Biochemist: The target is the Bacterial toxin 44 domain-containing protein from Gammaproteobacteria.

Target sequence: MKYYPYAPPDVSLDKNMEEAKSQSKLPSALLFYGWFYLKVRNKGDWDFKQGQSQYESFGNFHYGAVGTAAGIPAEVLLRAAGAAQRVAGTTSENFNNWWSESPYGDDPVDQVWITAGIEYAKSKGY

Starting minibinder: DEDEEEEELVKLAAKAEKKLSKSPTSAKIVKALVEVVKSSSGRRGFVFIGTMFMTQLKVSGDDMMAFFEAAFKDQ

Predicted starting complex, target first:
């Protein structure tokens, strides 16, 4: 069952998915991942949780969806989310490590929402 | 600061790309990423990008752990 989370009123996920797909054509993987990070990081254009915790699930869903639309494999998105939590200092010993097994140092609930976003993008033909 | 992080991240990405060959081994990938991250204050973004890159290229968990340790142990 796919749940679409509570979303900010002025955000078009499908438009952002198209943008991410377009940017994935950059000739350098490292430069493309840099662009992607700058979008999804704290205070980036695609940080929907900043000061508004009701959008946390949508932020994770959006991250998974736009990453998938850009052709980023699911394991890459899920590990990177764990790495971001580790460098932010928001990990738990119970969540494993980003270099090892699921949930890669991320909260399992966040990983579920990211996975749901990945599946959403696939359902749209990505 | 956001502008500083963006500029530093672009520099780090370009620097890492110069160090990598067309078909680098896992060891060369990790070495290049470690050298770049140690030279910078923009670690958070570069760890994120590096994780994505290493995972896509199937770098082992042990090598990813070595990168993380190098990035943060001596700071």
């Amino acid at each position: 069952m796919k749940y679409y989370p509570y979303a900010p009123p002025d955000v078009s996920l499908d438009k952002n998915m198209e943008e991410a797909k377009s940017q994935s054509k950059l000739p350098s993987a490292l430069l493309f991942y840099g662009w992607f990070y700058l979008k999804v990081r704290n205070k980036g254009d695609w940080d929907f949780k900043q000061g508004q915790s009701q959008y946390e699930s949508f932020g994770n869903f959006h991250y998974g969806a736009v990453g998938t639309a850009a052709g980023i494999p699911a394991e890459v998105l899920l590990r990177a989310a764990g790495a971001a939590q580790r460098v932010a200092g928001t990990t738990s010993e119970n969540f494993n490590n980003w270099w090892s097994e699921s949930p890669y140092g991320d909260d399992p609930v966040d990983q579920v929402w990211i996975t749901a976003g990945i599946e959403y993008a696939k359902s749209k033909g990505y | 600061d956001e502008d500083e992080e963006e500029e530093e991240l672009v520099k780090l990405a370009a620097k890492a790309e110069k160090k990598l060959s067309k078909s680098p081994t896992s060891a060369k990938i990790v070495k290049a990423l470690v050298e770049v991250v140690k030279s910078s204050s923009g670690r958070r973004g570069f760890v994120f990008i590096g994780t994505m890159f290493m995972t896509q290229l199937k770098v082992s968990g042990d090598d990813m752990m070595a990168f993380f340790e190098a990035a943060f142990k001596d700071q």

Structural biologist: Every structure and binding outcome here is computed, with no measurements behind it.

Biochemist: Ala16, in the binder's first helix, only grazes target Leu30. Does the p.Ala16Met variant bind more tightly than the starting design?

Structural biologist: No, it is predicted to bind less tightly. Methionine does settle against Leu30, but binder Phe48 loses target Ala84, and binder Phe53 loses target Ala29 and Tyr33. The longer side chain may gain its contact by disturbing packing elsewhere. The starting design remains the incumbent, our best so far.

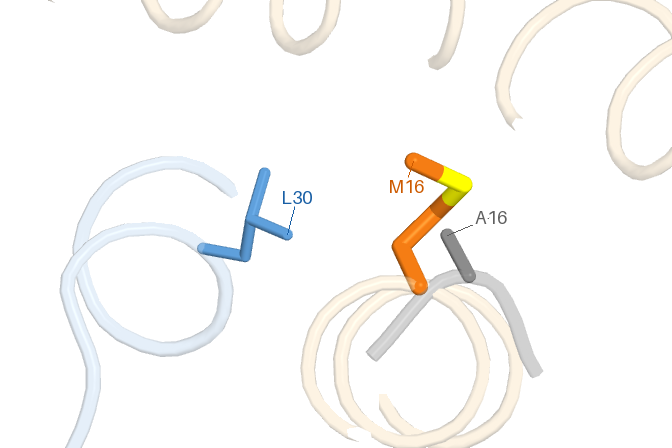
The p.Ala16Met change beside target Leu30, with the old side chain gray, the new one orange and target residues blue. The close-ups each come from a single predicted structure, whose polar contacts are dashed; the text goes by what most predictions agree on, which may be fewer bonds.

Biochemist: Binder Gly45, in helix 3, just brushes target Tyr37. What does p.Gly45Trp do to the strength of the complex?

Structural biologist: It weakens the predicted complex greatly. No reliable binding arrangement emerges, so I cannot describe new contacts. Glycine has no side chain, and a bulky indole probably finds no room here.

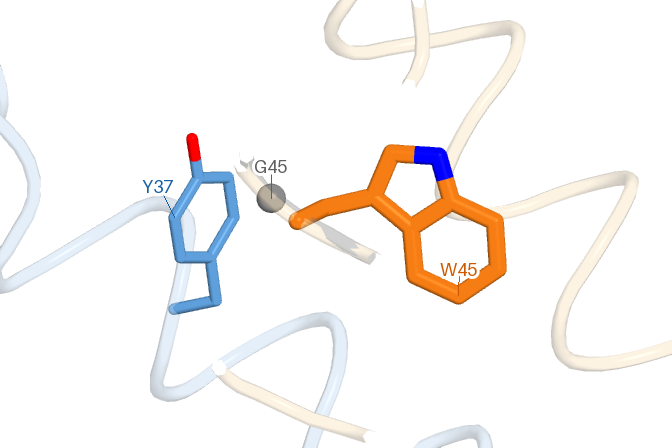
The p.Gly45Trp change with target Tyr37.

Biochemist: In the same helix, Met52 lies against target Tyr33, Phe36, Ile72, Val76 and Ala80. How does p.Met52Leu alter the interaction?

Structural biologist: The modelled interaction is diminished. Leucine keeps Tyr33, Val76 and Ala80 but misses Phe36 and Ile72, and neighboring binder residues shed contacts too. Methionine's longer, unbranched chain seems to reach parts of this hydrophobic pocket that leucine cannot.

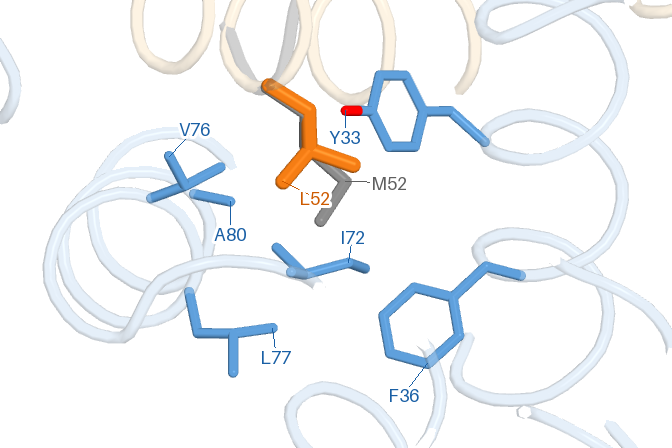
The p.Met52Leu change among target Tyr33, Phe36, Ile72, Val76 and Ala80.

Biochemist: Glu17, in binder helix 1, touches target Ser28 and hydrogen-bonds to it. Say we introduce p.Glu17His: gain, loss, or no real change in binding?

Structural biologist: No real change is predicted. Histidine makes the same contact and hydrogen bond, which suggests that Ser28 needs no negative charge in its partner. The incumbent keeps glutamate.

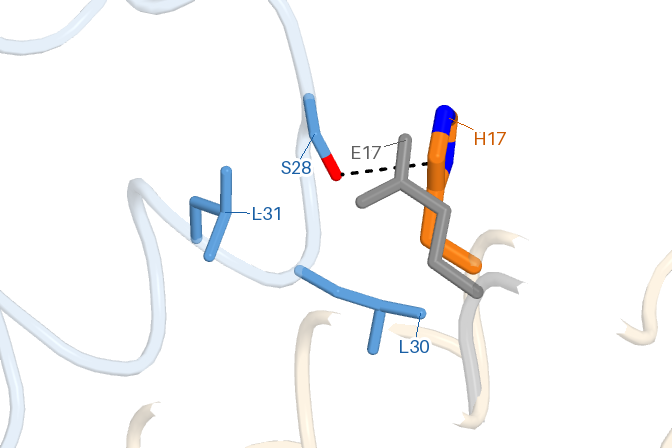
The p.Glu17His change near target Ser28, Leu30 and Leu31.

Biochemist: Phe68, in binder helix 4, rests on target Arg86, Trp98 and Trp99. Does the p.Phe68Tyr variant bind more tightly than the incumbent?

Structural biologist: Yes, more tightly in the prediction, so it becomes the incumbent. The ring still meets Trp98, while a hydrogen bond to Arg86 replaces the packing against Arg86 and Trp99. Tyrosine's hydroxyl plausibly suits a spot where an aromatic surface borders a charged group.

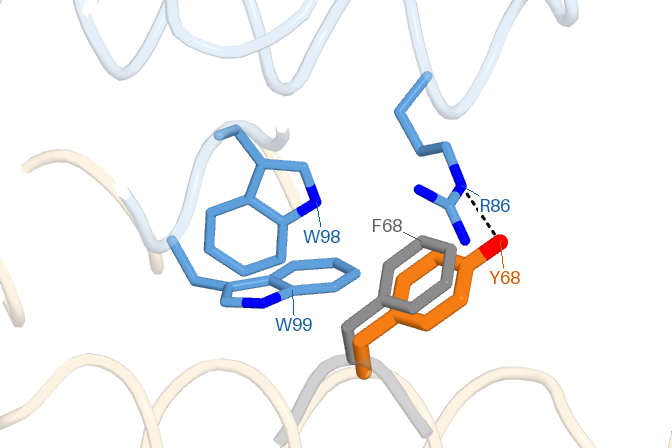
The p.Phe68Tyr change with target Arg86, Trp98 and Trp99.

Biochemist: Back in binder helix 3, Thr55 contacts target Glu75, Val76 and Arg79. What does p.Thr55Val do to the strength of the complex?

Structural biologist: Nothing notable, as computed, so threonine stays. Valine touches the same residues, although binder Met64 loses target Arg79. Threonine and valine have nearly the same branched shape, so shape may matter more here than the hydroxyl.

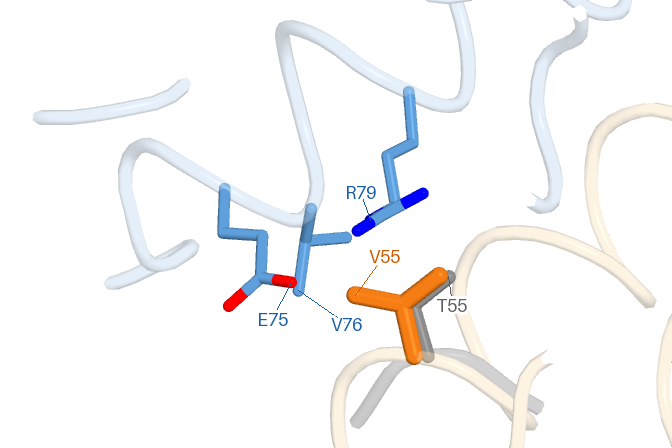
The p.Thr55Val change beside target Glu75, Val76 and Arg79.

Biochemist: One turn earlier, binder Thr51 meets target Arg79, Ala83 and Trp98. How does p.Thr51Leu affect the interaction?

Structural biologist: It leaves the predicted interaction essentially unaltered. Leucine retains only Trp98, and other contacts shift: binder Phe48 loses target Phe36, for example, while binder Ala13 gains target Leu31. Gains and losses may roughly cancel, and the incumbent stands.

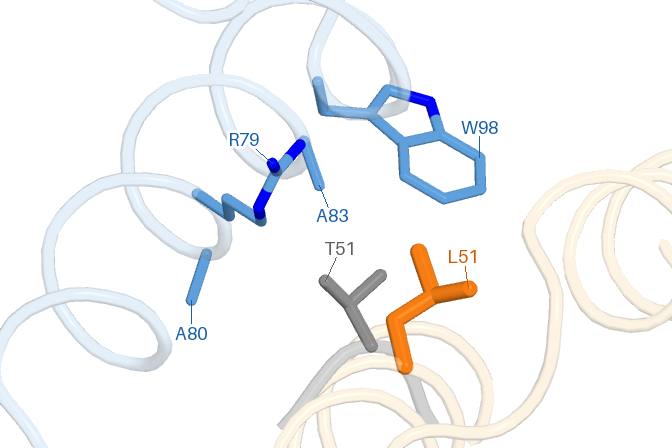
The p.Thr51Leu change among target Arg79, Ala80, Ala83 and Trp98.

Biochemist: Val10, in binder helix 1, sits against target Gly34. With p.Val10Glu, is there a gain, a loss, or no real change?

Structural biologist: A predicted loss. Glutamate gives up Gly34 and only skims target Leu31, while the salt bridge to target Arg41 passes from binder Glu6 to Glu5. A carboxylate is probably a poor match for this nonpolar stretch.

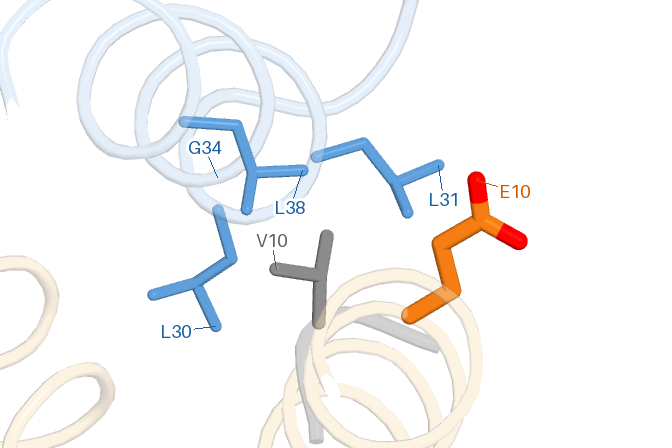
The p.Val10Glu change near target Leu30, Leu31, Gly34 and Leu38.

Biochemist: Phe48, in binder helix 3, nestles among target Phe36, Tyr37, Val40, Tyr63 and Ala80. Does p.Phe48Arg give tighter binding than the incumbent?

Structural biologist: No, the computed binding is far weaker. Arginine contacts only target Tyr37 and Ala84. The likely cost is twofold: a largely hydrophobic pocket loses the ring that fills it, and receives a charge that is expensive to take out of water.

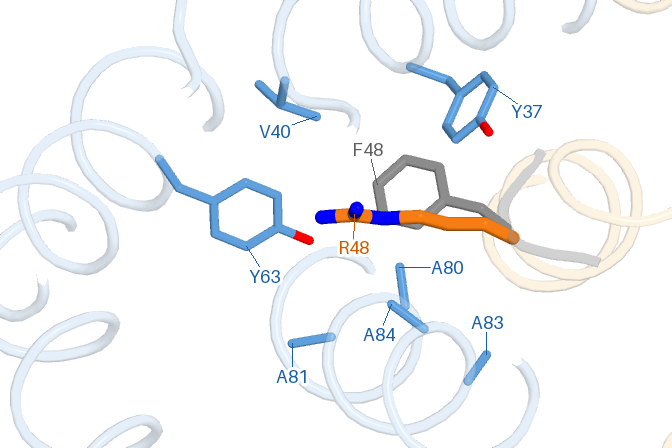
The p.Phe48Arg change among target Tyr37, Val40, Tyr63, Ala80 and Ala84.

Biochemist: Glu6, in binder helix 1, touches and hydrogen-bonds to target Tyr37 and forms a salt bridge with target Arg41. What does p.Glu6Trp do to the complex's strength?

Structural biologist: Nothing notable is predicted, and Glu6 stays. Tryptophan lies against target Leu31, Trp35 and Leu38 instead, while binder Glu5 takes over the bridge to Arg41. New hydrophobic packing and a substitute acid apparently make up for the lost polar contacts.

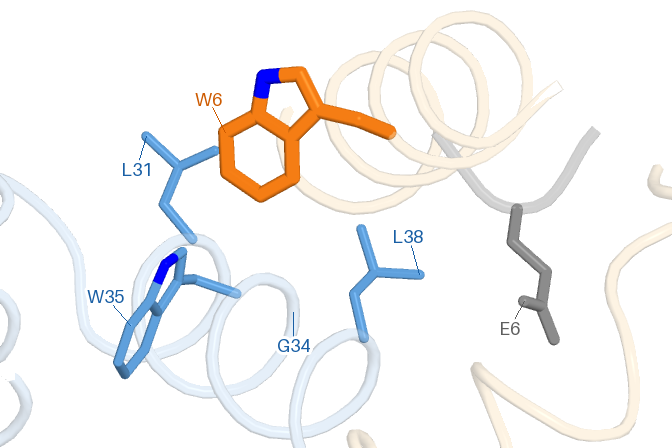
The p.Glu6Trp change near target Leu31, Gly34, Trp35 and Leu38, with the old binder laid onto the new pose.

Biochemist: In the incumbent, Leu9 of helix 1 has no consistent target contact, and Phe53 of helix 3 touches target Ala29, Leu30 and Tyr33. How does p.Leu9Ile + p.Phe53Tyr alter the interaction?

Structural biologist: The modelled interaction is enhanced, and both changes join the incumbent. Ile9 meets target Gly34, Tyr37 and Leu38, while Tyr53 keeps Leu30 and Tyr33. Binder Glu5 gains a hydrogen bond to Tyr37, and binder Glu2 a backbone hydrogen bond with target Arg41, though binder Glu6 loses its salt bridge. Helix 1 may sit more snugly, but neither change can be credited alone.

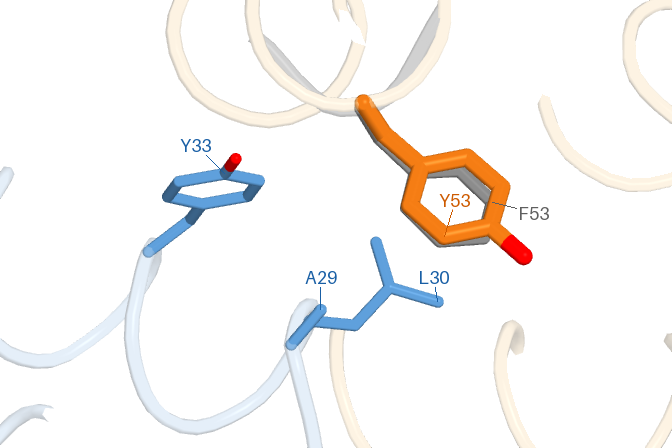
The p.Phe53Tyr change with target Ala29, Leu30 and Tyr33.

Biochemist: Binder Gly45 still makes only glancing contact with target Tyr37. Say we put p.Gly45Trp into this incumbent: gain, loss, or no real change?

Structural biologist: A large predicted loss. This time tryptophan is seen lying against Tyr37, but binder Glu5 loses its packing there, and binder Arg44 loses its hydrogen bond to the backbone of target Val87. Similar outcomes in both backgrounds suggest that bulk here prevents helix 3 from seating properly.

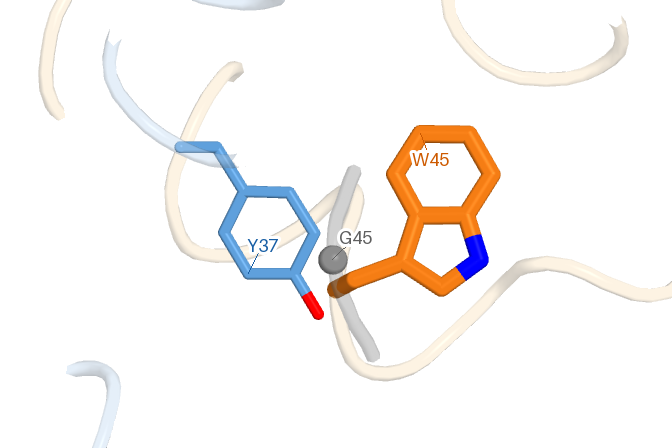
The p.Gly45Trp change beside target Tyr37.

Biochemist: Met54, also in binder helix 3, leans on target Trp98. Does the p.Met54Ile variant hold the target more tightly than the incumbent?

Structural biologist: No, far less tightly, by prediction. Isoleucine still touches Trp98. Some contacts appear elsewhere, while binder Arg44 loses its hydrogen bond and binder Phe48 loses target Val40, which hardly explains so large a drop. Branching close to the backbone might strain the helix or the binder's own packing.

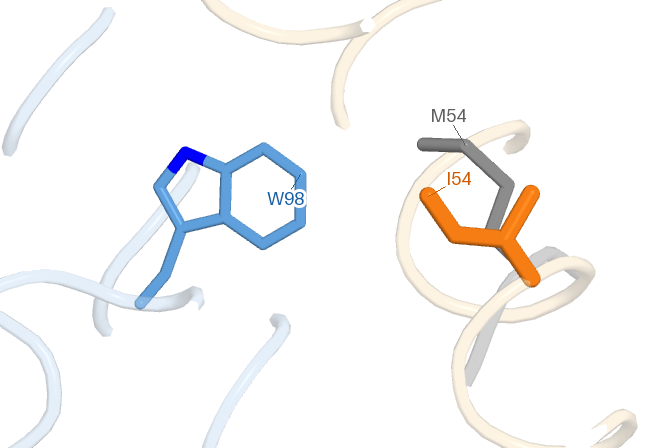
The p.Met54Ile change with target Trp98.

Biochemist: In binder helix 1, Ile9 contacts target Gly34, Tyr37 and Leu38, and Ala13 contacts target Leu30 and Leu31. What does p.Ile9Leu + p.Ala13Ser do to the strength of the complex?

Structural biologist: It sharply weakens the modelled complex. Leu9 loses Gly34, while Ser13 keeps both leucines and adds a hydrogen bond to the Leu30 backbone. Binder Glu5, Arg44 and Phe48 also lose contacts. Placing a hydroxyl between leucines may cost more than the bond repays, but its effect cannot be separated from the reversal at position 9.

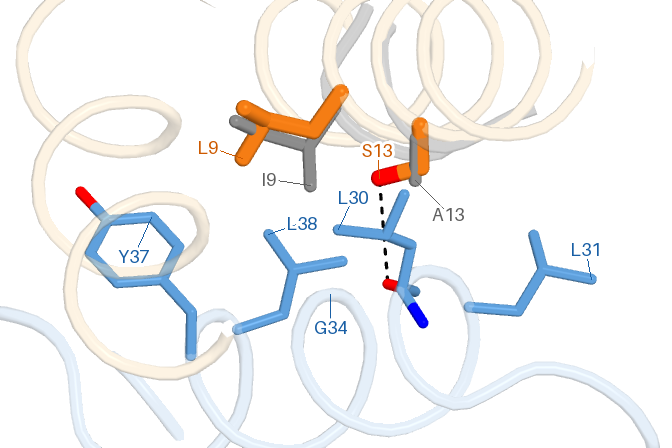
The p.Ile9Leu + p.Ala13Ser changes near target Leu30, Leu31, Gly34, Tyr37 and Leu38.

Biochemist: Near the binder's N-terminus, Glu2 touches target Arg41 and shares a backbone hydrogen bond with it. How does p.Glu2His alter the interaction?

Structural biologist: The predicted interaction is much the same, so Glu2 remains. Histidine rests against target Arg41 and Lys43 without that bond. This end of the helix is probably adaptable enough to accept either residue.

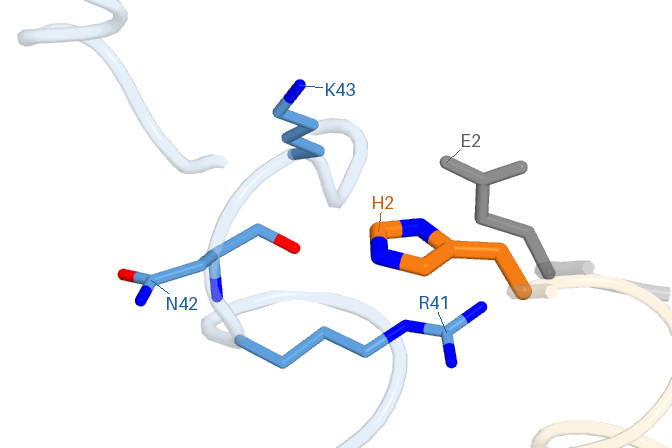
The p.Glu2His change beside target Arg41, Asn42 and Lys43.

Biochemist: Ile49, in binder helix 3, lies across target Tyr33, Gly34 and Tyr37. Suppose we make p.Ile49Val: gain, loss, or no real change?

Structural biologist: A predicted gain, making this the incumbent. Valine reaches the same residues with one carbon fewer, and binder Met54 loses target Trp98. The contacts do not explain the improvement, though the smaller side chain may fit more comfortably against the target helix.

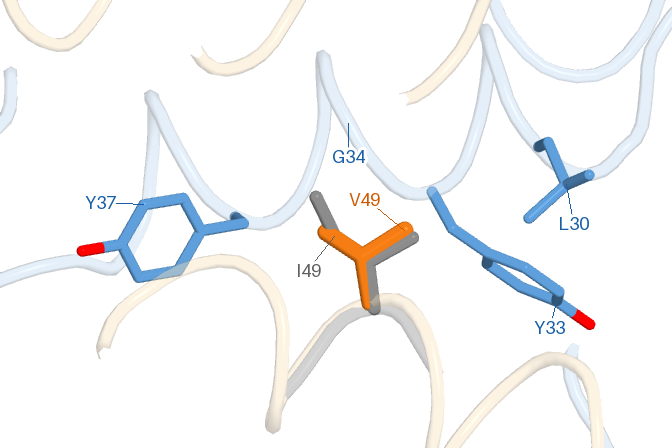
The p.Ile49Val change among target Leu30, Tyr33, Gly34 and Tyr37.

Biochemist: In binder helix 4, Gly61 scarcely reaches target Trp99, and Met64 contacts target Arg79, Trp98 and Trp99. Does the p.Gly61Ser + p.Met64Leu variant bind more tightly than the incumbent?

Structural biologist: No, it is expected to bind less tightly. Ser61 only brushes target Trp99 and Ser100, and Leu64 keeps methionine's partners. Binder Thr55 gains a hydrogen bond to Arg79, but binder Val49 and Gln56 lose packing against target Gly34 and Tyr33, respectively. Either change, or both, might be shifting helix 3.

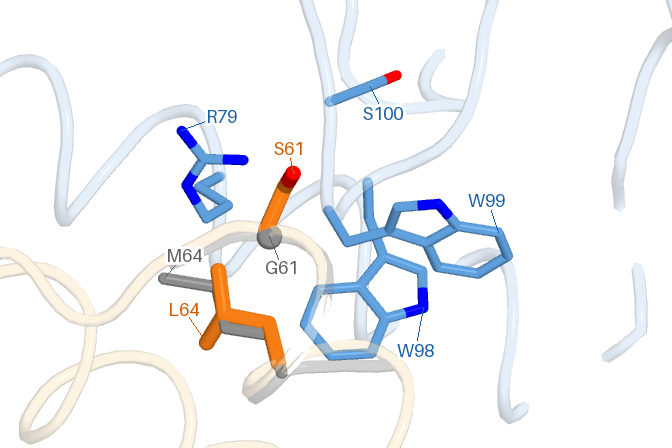
The p.Gly61Ser + p.Met64Leu changes with target Arg79, Trp98, Trp99 and Ser100.

Biochemist: Which design comes out best overall?

Structural biologist: The one carrying p.Leu9Ile + p.Ile49Val + p.Phe53Tyr + p.Phe68Tyr. It is predicted to bind far better than the starting design, and its interface is modelled with confidence.

Final sequence: DEDEEEEEIVKLAAKAEKKLSKSPTSAKIVKALVEVVKSSSGRRGFVFVGTMYMTQLKVSGDDMMAFYEAAFKDQ

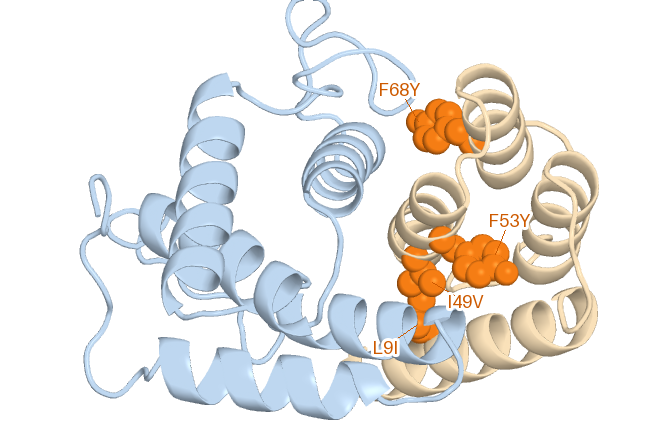
The whole final complex, with the target pale blue, the binder pale orange and side chains that differ from the start as orange spheres.

Biochemist: So what does this target want from a binder?

Structural biologist: The predictions favor a closely fitted hydrophobic center on binder helix 3. That means an aromatic Phe48 in the pocket around target Phe36, Tyr37 and Tyr63, and a long, flexible Met52 reaching target Phe36 and Ile72. Around them, the binder does best with tiny Gly45, compact Val49 and unbranched Met54.

On one flank, they favor binder Ile9 and Ala13 against the target's surface from Leu30 to Leu38, with binder Tyr53 alongside, although the evidence for these comes from paired changes. On the other, they favor binder Tyr68 beside target Arg86 and Trp98. Its hydrogen bond is absent from the final model, so that bond may not be the whole reason. Binder positions 2, 6, 17, 51 and 55 each tolerate the one alternative tried.

The predictions argue against bulk at binder position 45, charge in place of Val10 or Phe48, leucine at 52, isoleucine at 54 and methionine at 16. They also disfavor the pairs p.Ile9Leu + p.Ala13Ser and p.Gly61Ser + p.Met64Leu. An added contact is no guarantee of improvement: the predicted gains all come from modest changes in side chain shape or polarity that preserve the hydrophobic center.